# Tuning a minibinder against an Mrr-like domain

The target is a protein from Pseudomonadota that contains a restriction system Mrr-like N-terminal domain.

Target sequence: MSVTRSDLTPWILTALNDLGGEAKIVTIAKHIWDKHENDLRSAGDLFYTWQYDMRWAAMKLRQSGKLAASDDTERGRWAIKK

Starting binder: DEEDEELEEIMEILKKAAIKLNKIYLKIAEINEEDDEELDEIMEEIDEVLDKLIEIQYRIQEKREELN

Backbone model:
């Protein structure tokens, strides 16, 4: 089963929950890498793009109301909207 | 049609630029082990640009969907 760009969405939410609901983008990326390294190494082009693709996924999560708006957090941090 | 193909090309160029900028952001974060104030400010400025680029890509994608 191949990993795709859409898998980043649930991975971001899981990372944030594990990190207490809010974290720096770089910390979220490290958490995802630590848990999904093998999946990402096998994902073809996503292996080279996933750190950017995380930002795309986060934007969609903000638009759907699952992440706090960028105005509601410090720059470089994402937070689950409560 | 031709307009949609041109928007697709612009989207690919924009994506490549954004990926490179994001690599710069992450490399600065790696160097910034002690939370240097100047490096933090640079990272915040790059993060703002990346957020703007993502927003632009979204708007281009919405425009392409309207054309279909």
């Amino acid at each position: 089963m191949s990993v795709t760009r859409s898998d980043l969405t649930p991975w971001i939410l899981t990372a944030l929950n594990d990190l207490g609901g809010e974290a720096k983008i770089v910390t979220i990326a490290k958490h995802i890498w630590d848990k999904h390294e093998n999946d990402l190494r096998s994902a073809g082009d996503l292996f080279y793009t996933w750190q950017y693709d995380m930002r795309w996924a986060a934007m969609k999560l903000r638009q759907s109301g699952k992440l706090a708006a960028s105005d509601d957090t410090e720059r470089g941090r994402w937070a689950i909207k409560k | 049609d031709e307009e949609d193909e041109e928007l697709e090309e612009i989207m690919e160029i924009l994506k490549k630029a954004a990926i490179k900028l994001n690599k710069i952001y992450l490399k600065i974060a790696e160097i910034n082990e002690e939370d240097d104030e100047e490096l933090d400010e640079i990272m915040e400025e790059i993060d703002e640009v990346l957020d703007k680029l993502i927003e632009i890509q979204y708007r281009i994608q919405e425009k392409r969907e309207e054309l279909n």

The target's site is mostly helical, with aromatic Tyr52 and Trp56 beside Arg55 and a loop carrying Arg75. The 68-residue minibinder meets it with two helices. All structures, gains and losses described here are computational estimates, not measurements. Every mutation is in the binder, and each design is built from, and compared with, the best design so far.

## Around target Tyr52 and Arg55

Q: What does Leu50Arg/Ile54Pro do in helix 2?

A: It is predicted to diminish binding sharply. Both original residues touch target Arg55, and Ile54 also meets target Tyr52, Trp56 and Met59. The variant cannot be placed reliably. Charge repulsion and a proline-disrupted helix are both plausible causes.

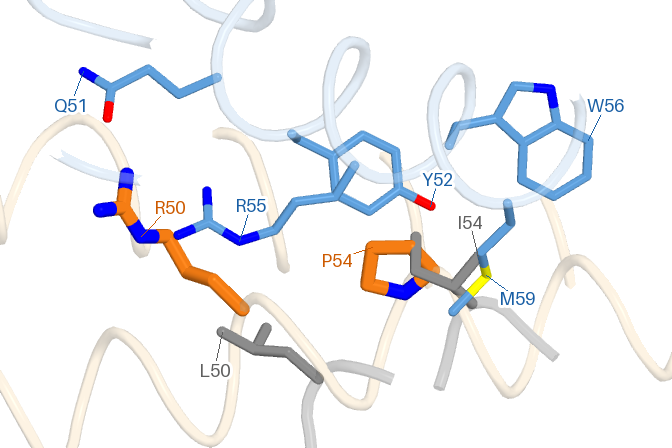
Leu50Arg/Ile54Pro near target Tyr52, Arg55 and Trp56, with old side chains gray, new ones orange and target residues blue. Throughout, dashed lines are the polar contacts of just the one model drawn; the description keeps to bonds found in a majority of the models.

Q: How does Ala18Gly/Glu44Lys/Asp47Asn/Leu50Met fare?

A: It scores below the start. Gly18 nearly loses alanine's contact with target Tyr52, and Asn47 trades a salt bridge to target Arg55 for a hydrogen bond. Lys44 puts positive charge against target Arg75. These changes may outweigh Met50's added contact with target Tyr52.

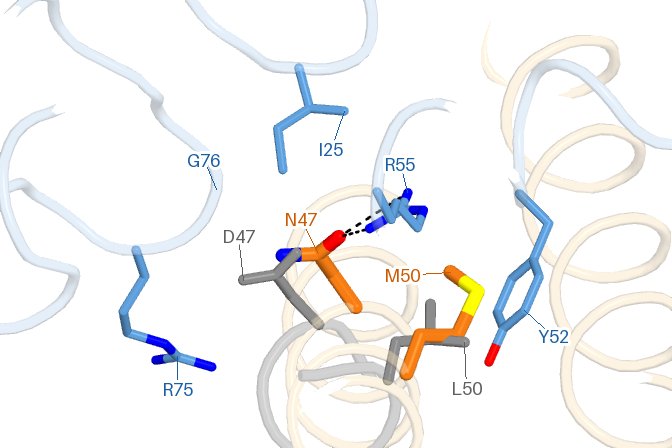
Asp47Asn/Leu50Met beside target Tyr52, Arg55 and Arg75.

Q: What about Ile19Arg/Asp35Glu, in helix 1 and the connecting loop?

A: The pair is predicted to be deleterious. Position 19 still touches target Thr49 and Tyr52, and position 35 still pairs with target Lys24. The cost may lie elsewhere, as binder Asn22 loses its hydrogen bond to the backbone of target Gln51.

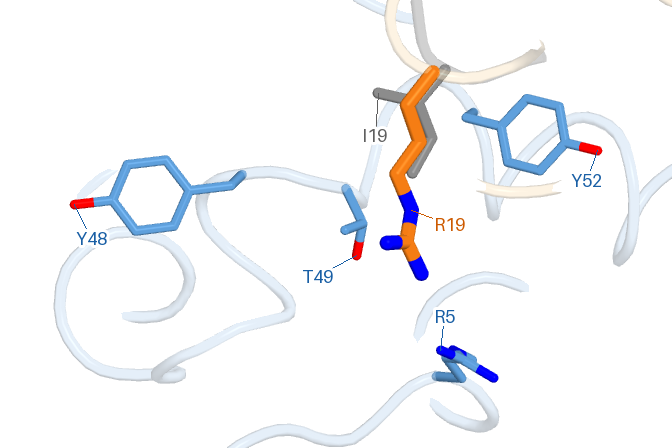
Ile19Arg near target Arg5, Thr49 and Tyr52.

Q: What happens with Ile54Leu?

A: It is predicted to boost binding and is carried forward. Leucine stays against target Tyr52, Arg55 and Trp56 but leaves Met59. The contacts show no obvious gain, though leucine's shape or greater preference for helices may help.

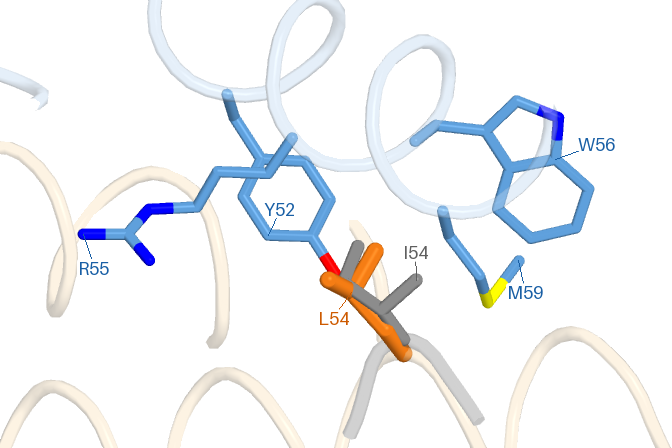
Ile54Leu among target Tyr52, Arg55, Trp56 and Met59.

## The target's Arg75 loop and its neighbors

Q: What does shortening a helix 2 acid with Glu48Asp do?

A: It is expected to reduce affinity. Where glutamate simply rests against target Arg75, aspartate forms a salt bridge, but binder Asp47 loses its own bridge to that arginine. The acids may compete for one partner.

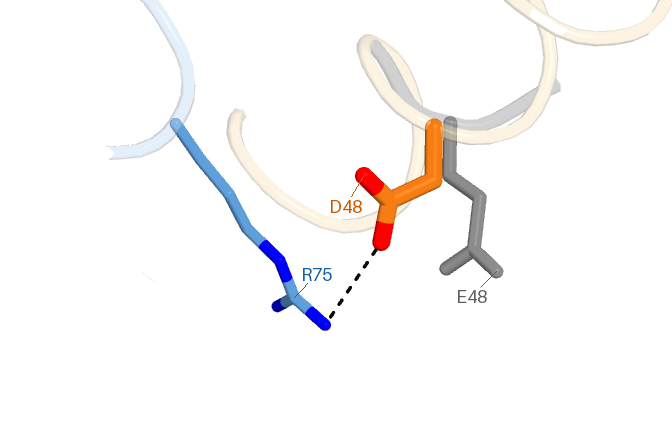
Glu48Asp beside target Arg75.

Q: How does Tyr25Arg/Ala29Leu/Glu48Leu/Gln61Met compare?

A: It scores far below the best design so far, with no dependable binding position. Binder Ala29, Glu48 and Gln61 originally touch target Val26, Arg75 and Trp56, respectively. Adding an arginine near target Arg55 while removing an acid may suit this basic surface poorly.

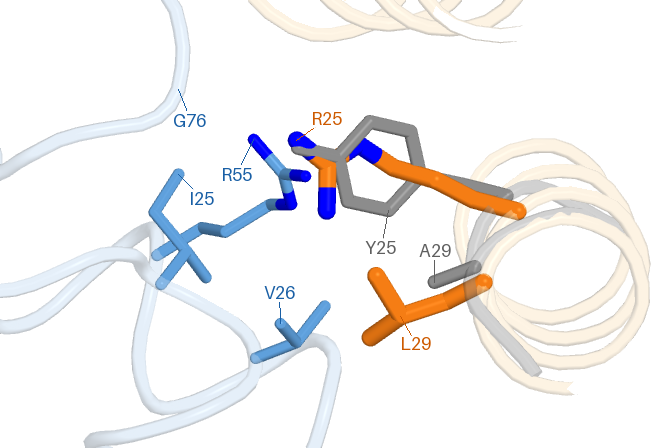
Tyr25Arg/Ala29Leu overlaid on the earlier pose, near target Ile25, Val26 and Arg55.

Q: What does Glu44Asp/Glu45Asp do in helix 2?

A: It is predicted to be beneficial, and both mutations stay. Position 44 still lies against target Arg75, and position 45 still has no lasting target contact, so the contacts leave the gain unexplained.

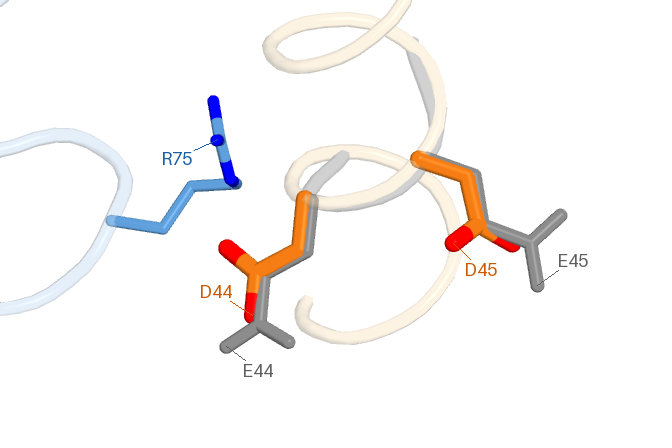
Glu44Asp/Glu45Asp near target Arg75.

Q: What follows from Leu50Ala?

A: The design is predicted to bind far worse. Leucine rests against target Tyr52 and Arg55, whereas the alanine variant yields no trustworthy complex. A methyl group is probably too small to fill this space.

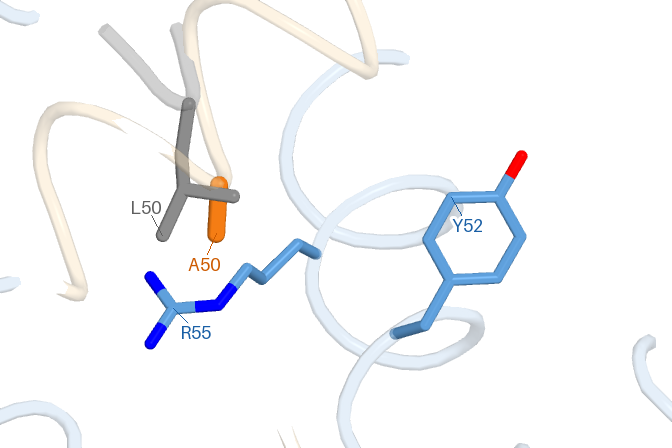
Leu50Ala beside target Tyr52 and Arg55.

Q: What about Tyr25Phe/Asp47Phe/Glu48Asn/Glu55Asn?

A: It is expected to reduce affinity greatly, and its placement is uncertain. Three acids disappear, including binder Asp47, which bridges target Arg55 and Arg75. Lost charge pairing is a likely contributor, though no mutation is tested alone.

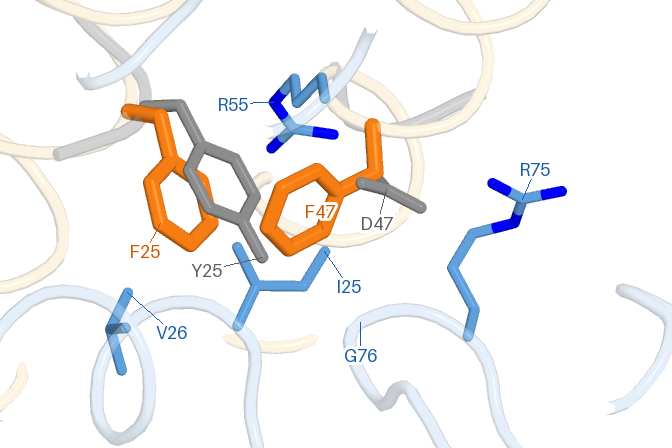
Tyr25Phe/Asp47Phe overlaid on the earlier pose, near target Val26, Arg55 and Arg75.

Q: How does Glu48Asp behave alongside binder Asp44 and Asp45?

A: It is again predicted to diminish binding. Binder Asp48 and Asp45 gain salt bridges to target Arg75, while binder Asp47 and Asp51 lose theirs. The arginine appears merely to exchange partners.

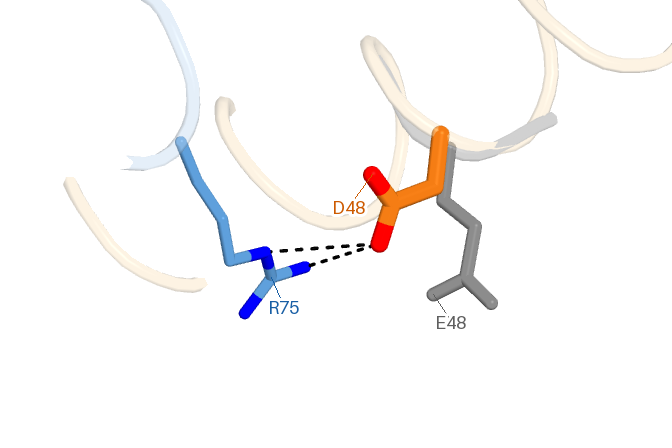
Glu48Asp with target Arg75.

## Across the face of both helices

Q: What does Asn22Leu/Tyr25Glu/Leu26Trp/Glu48Asp do?

A: It is expected to enhance affinity, and all four mutations are kept. Leu22 replaces hydrogen bonding with packing across target Gln51, Tyr52 and Arg55. Glu25 forms a salt bridge to target Arg55, which tyrosine only grazes. The broad Trp26 ring extends beyond target Gln51 to target Ala29, Lys30, Trp33 and Trp50.

Asp48 again bridges target Arg75. Since Glu48Asp alone scores lower both times, the helix 1 mutations probably supply the gain, although their shares cannot be separated.

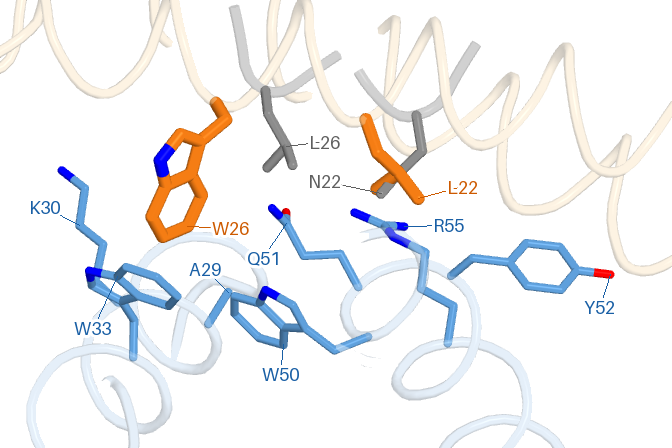
Asn22Leu/Leu26Trp near target Lys30, Trp33, Gln51, Tyr52 and Arg55.

Q: How does Ala29Gln/Asp48Trp/Leu50Trp/Tyr58Asn fare?

A: It is predicted to be strongly deleterious. Trp48 touches target Arg75 without aspartate's salt bridge. Asn58 hydrogen-bonds to target Lys60 and Gln63 but gives up tyrosine's contact with target Trp56. Binder Leu22 and Trp26 also lose some packing, perhaps because the added bulk shifts helix 1.

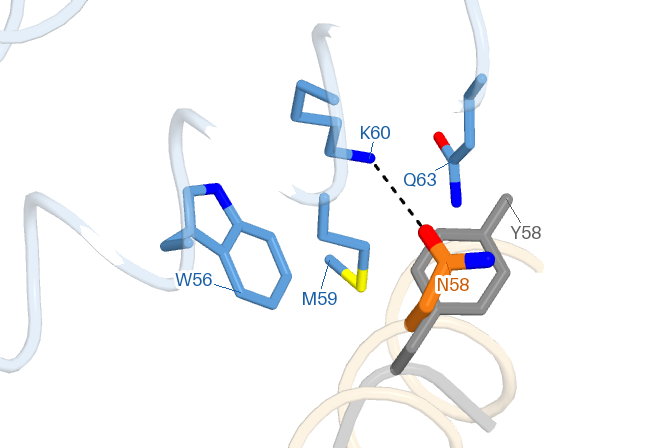
Tyr58Asn near target Trp56, Met59, Lys60 and Gln63.

Q: What happens with Leu22Ala/Glu41Lys/Asp47Met/Gln61Glu?

A: It scores far below the best design so far. Ala22 no longer reaches target Tyr52 or Arg55, and Met47 cannot keep the salt bridge to that arginine. A new bridge from Glu61 to target Lys60 apparently fails to compensate.

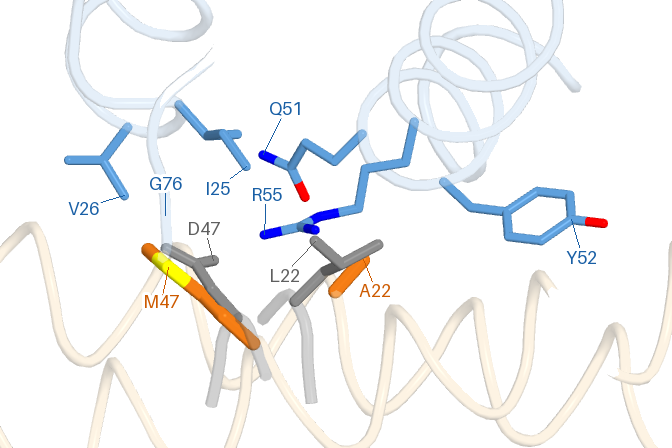
Leu22Ala/Asp47Met near target Gln51, Tyr52, Arg55 and Gly76.

Q: What about Lys15His/Asp40Ser/Asp48Gly/Leu50Glu?

A: It is predicted to bind much worse, with no convincing bound arrangement. The mutations replace the lysine against target Tyr52 and remove acids paired with target Lys24 and Arg75. Glycine may also loosen helix 2, and Glu50 puts charge where leucine provides nonpolar packing.

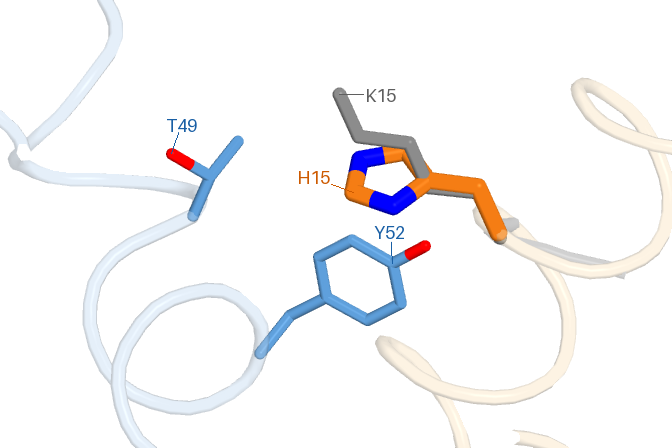
Lys15His overlaid on the earlier pose, beside target Thr49 and Tyr52.

Q: What does Lys15Val/Gln57Phe do?

A: It is predicted to diminish binding greatly, and no reliable complex emerges. Both original residues touch target Tyr52. Phenylalanine cannot reproduce glutamine's hydrogen bond to it, and valine may be too short to reach it.

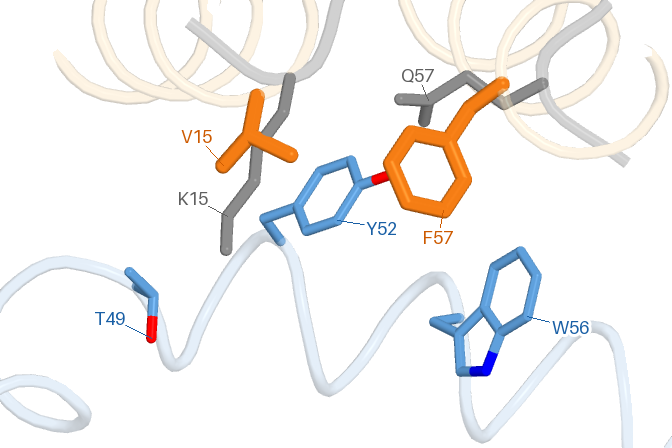
Lys15Val/Gln57Phe near target Thr49, Tyr52 and Trp56.

## The binder's N-terminal end and the interface center

Q: How does Asp1Asn/Met11Gln compare?

A: It scores above the best design so far and is retained. Neither position holds a target contact before or after. Binder Lys15 gains packing with target Thr49 and binder Gln57 loses packing with target Tyr52, which does not clearly explain the result.

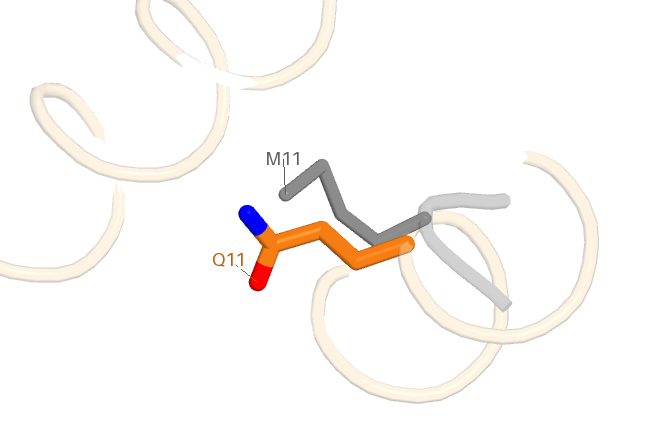
Met11Gln, with no target residue close enough to draw.

Q: What happens with Leu54Arg in helix 2?

A: It is expected to reduce affinity sharply. Arginine touches target Trp56 and Met59 but loses leucine's contacts with target Tyr52 and Arg55. A positive charge probably fits poorly beside the target's own arginine.

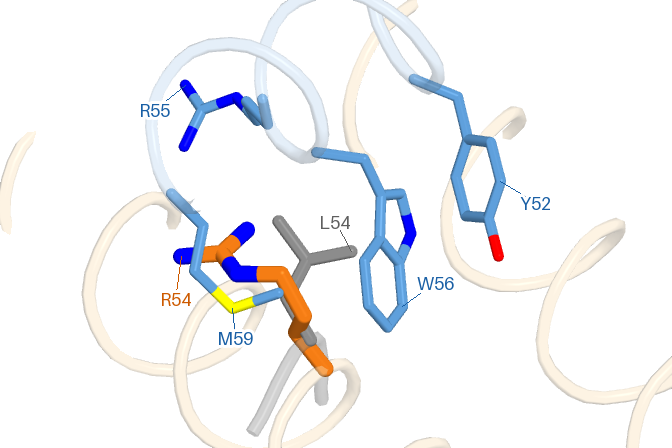
Leu54Arg among target Tyr52, Arg55, Trp56 and Met59.

## What this target wants

The best design overall combines Asp1Asn/Met11Gln/Asn22Leu/Tyr25Glu/Leu26Trp/Glu44Asp/Glu45Asp/Glu48Asp/Ile54Leu. It is predicted to bind far better than the start, with a confidently modelled interface.

Final sequence: NEEDEELEEIQEILKKAAIKLLKIEWKIAEINEEDDEELDEIMDDIDDVLDKLLEIQYRIQEKREELN

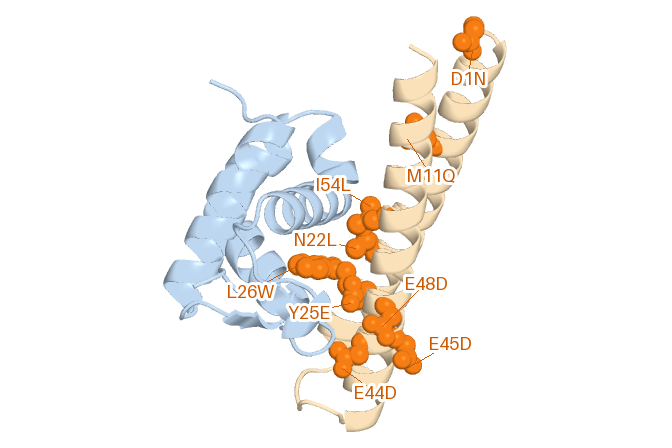
The final complex, with the target pale blue, the binder pale orange and side chains that differ from the start as orange spheres.

The predictions favor a nonpolar center, with binder Ala18, Ile19, Leu22, Leu50 and Leu54 covering the patch around target Tyr52, Arg55 and Trp56. Flanking it are a large aromatic at binder position 26, a hydrogen-bonding glutamine at 57 and a tyrosine at 58, although none of these three is tested alone.

They also favor acids facing the target's basic residues: binder Glu25 and Asp47 toward target Arg55, binder Asp44 toward target Lys24, and binder Glu41, Asp45 and Asp48 toward target Arg75. A new salt bridge need not help if it displaces another.

The clearest things to avoid are alanine at binder position 50 and arginine at 54. The combined mutations also argue, less directly, against removing acids that face the target's arginines or putting proline or glycine inside the helices.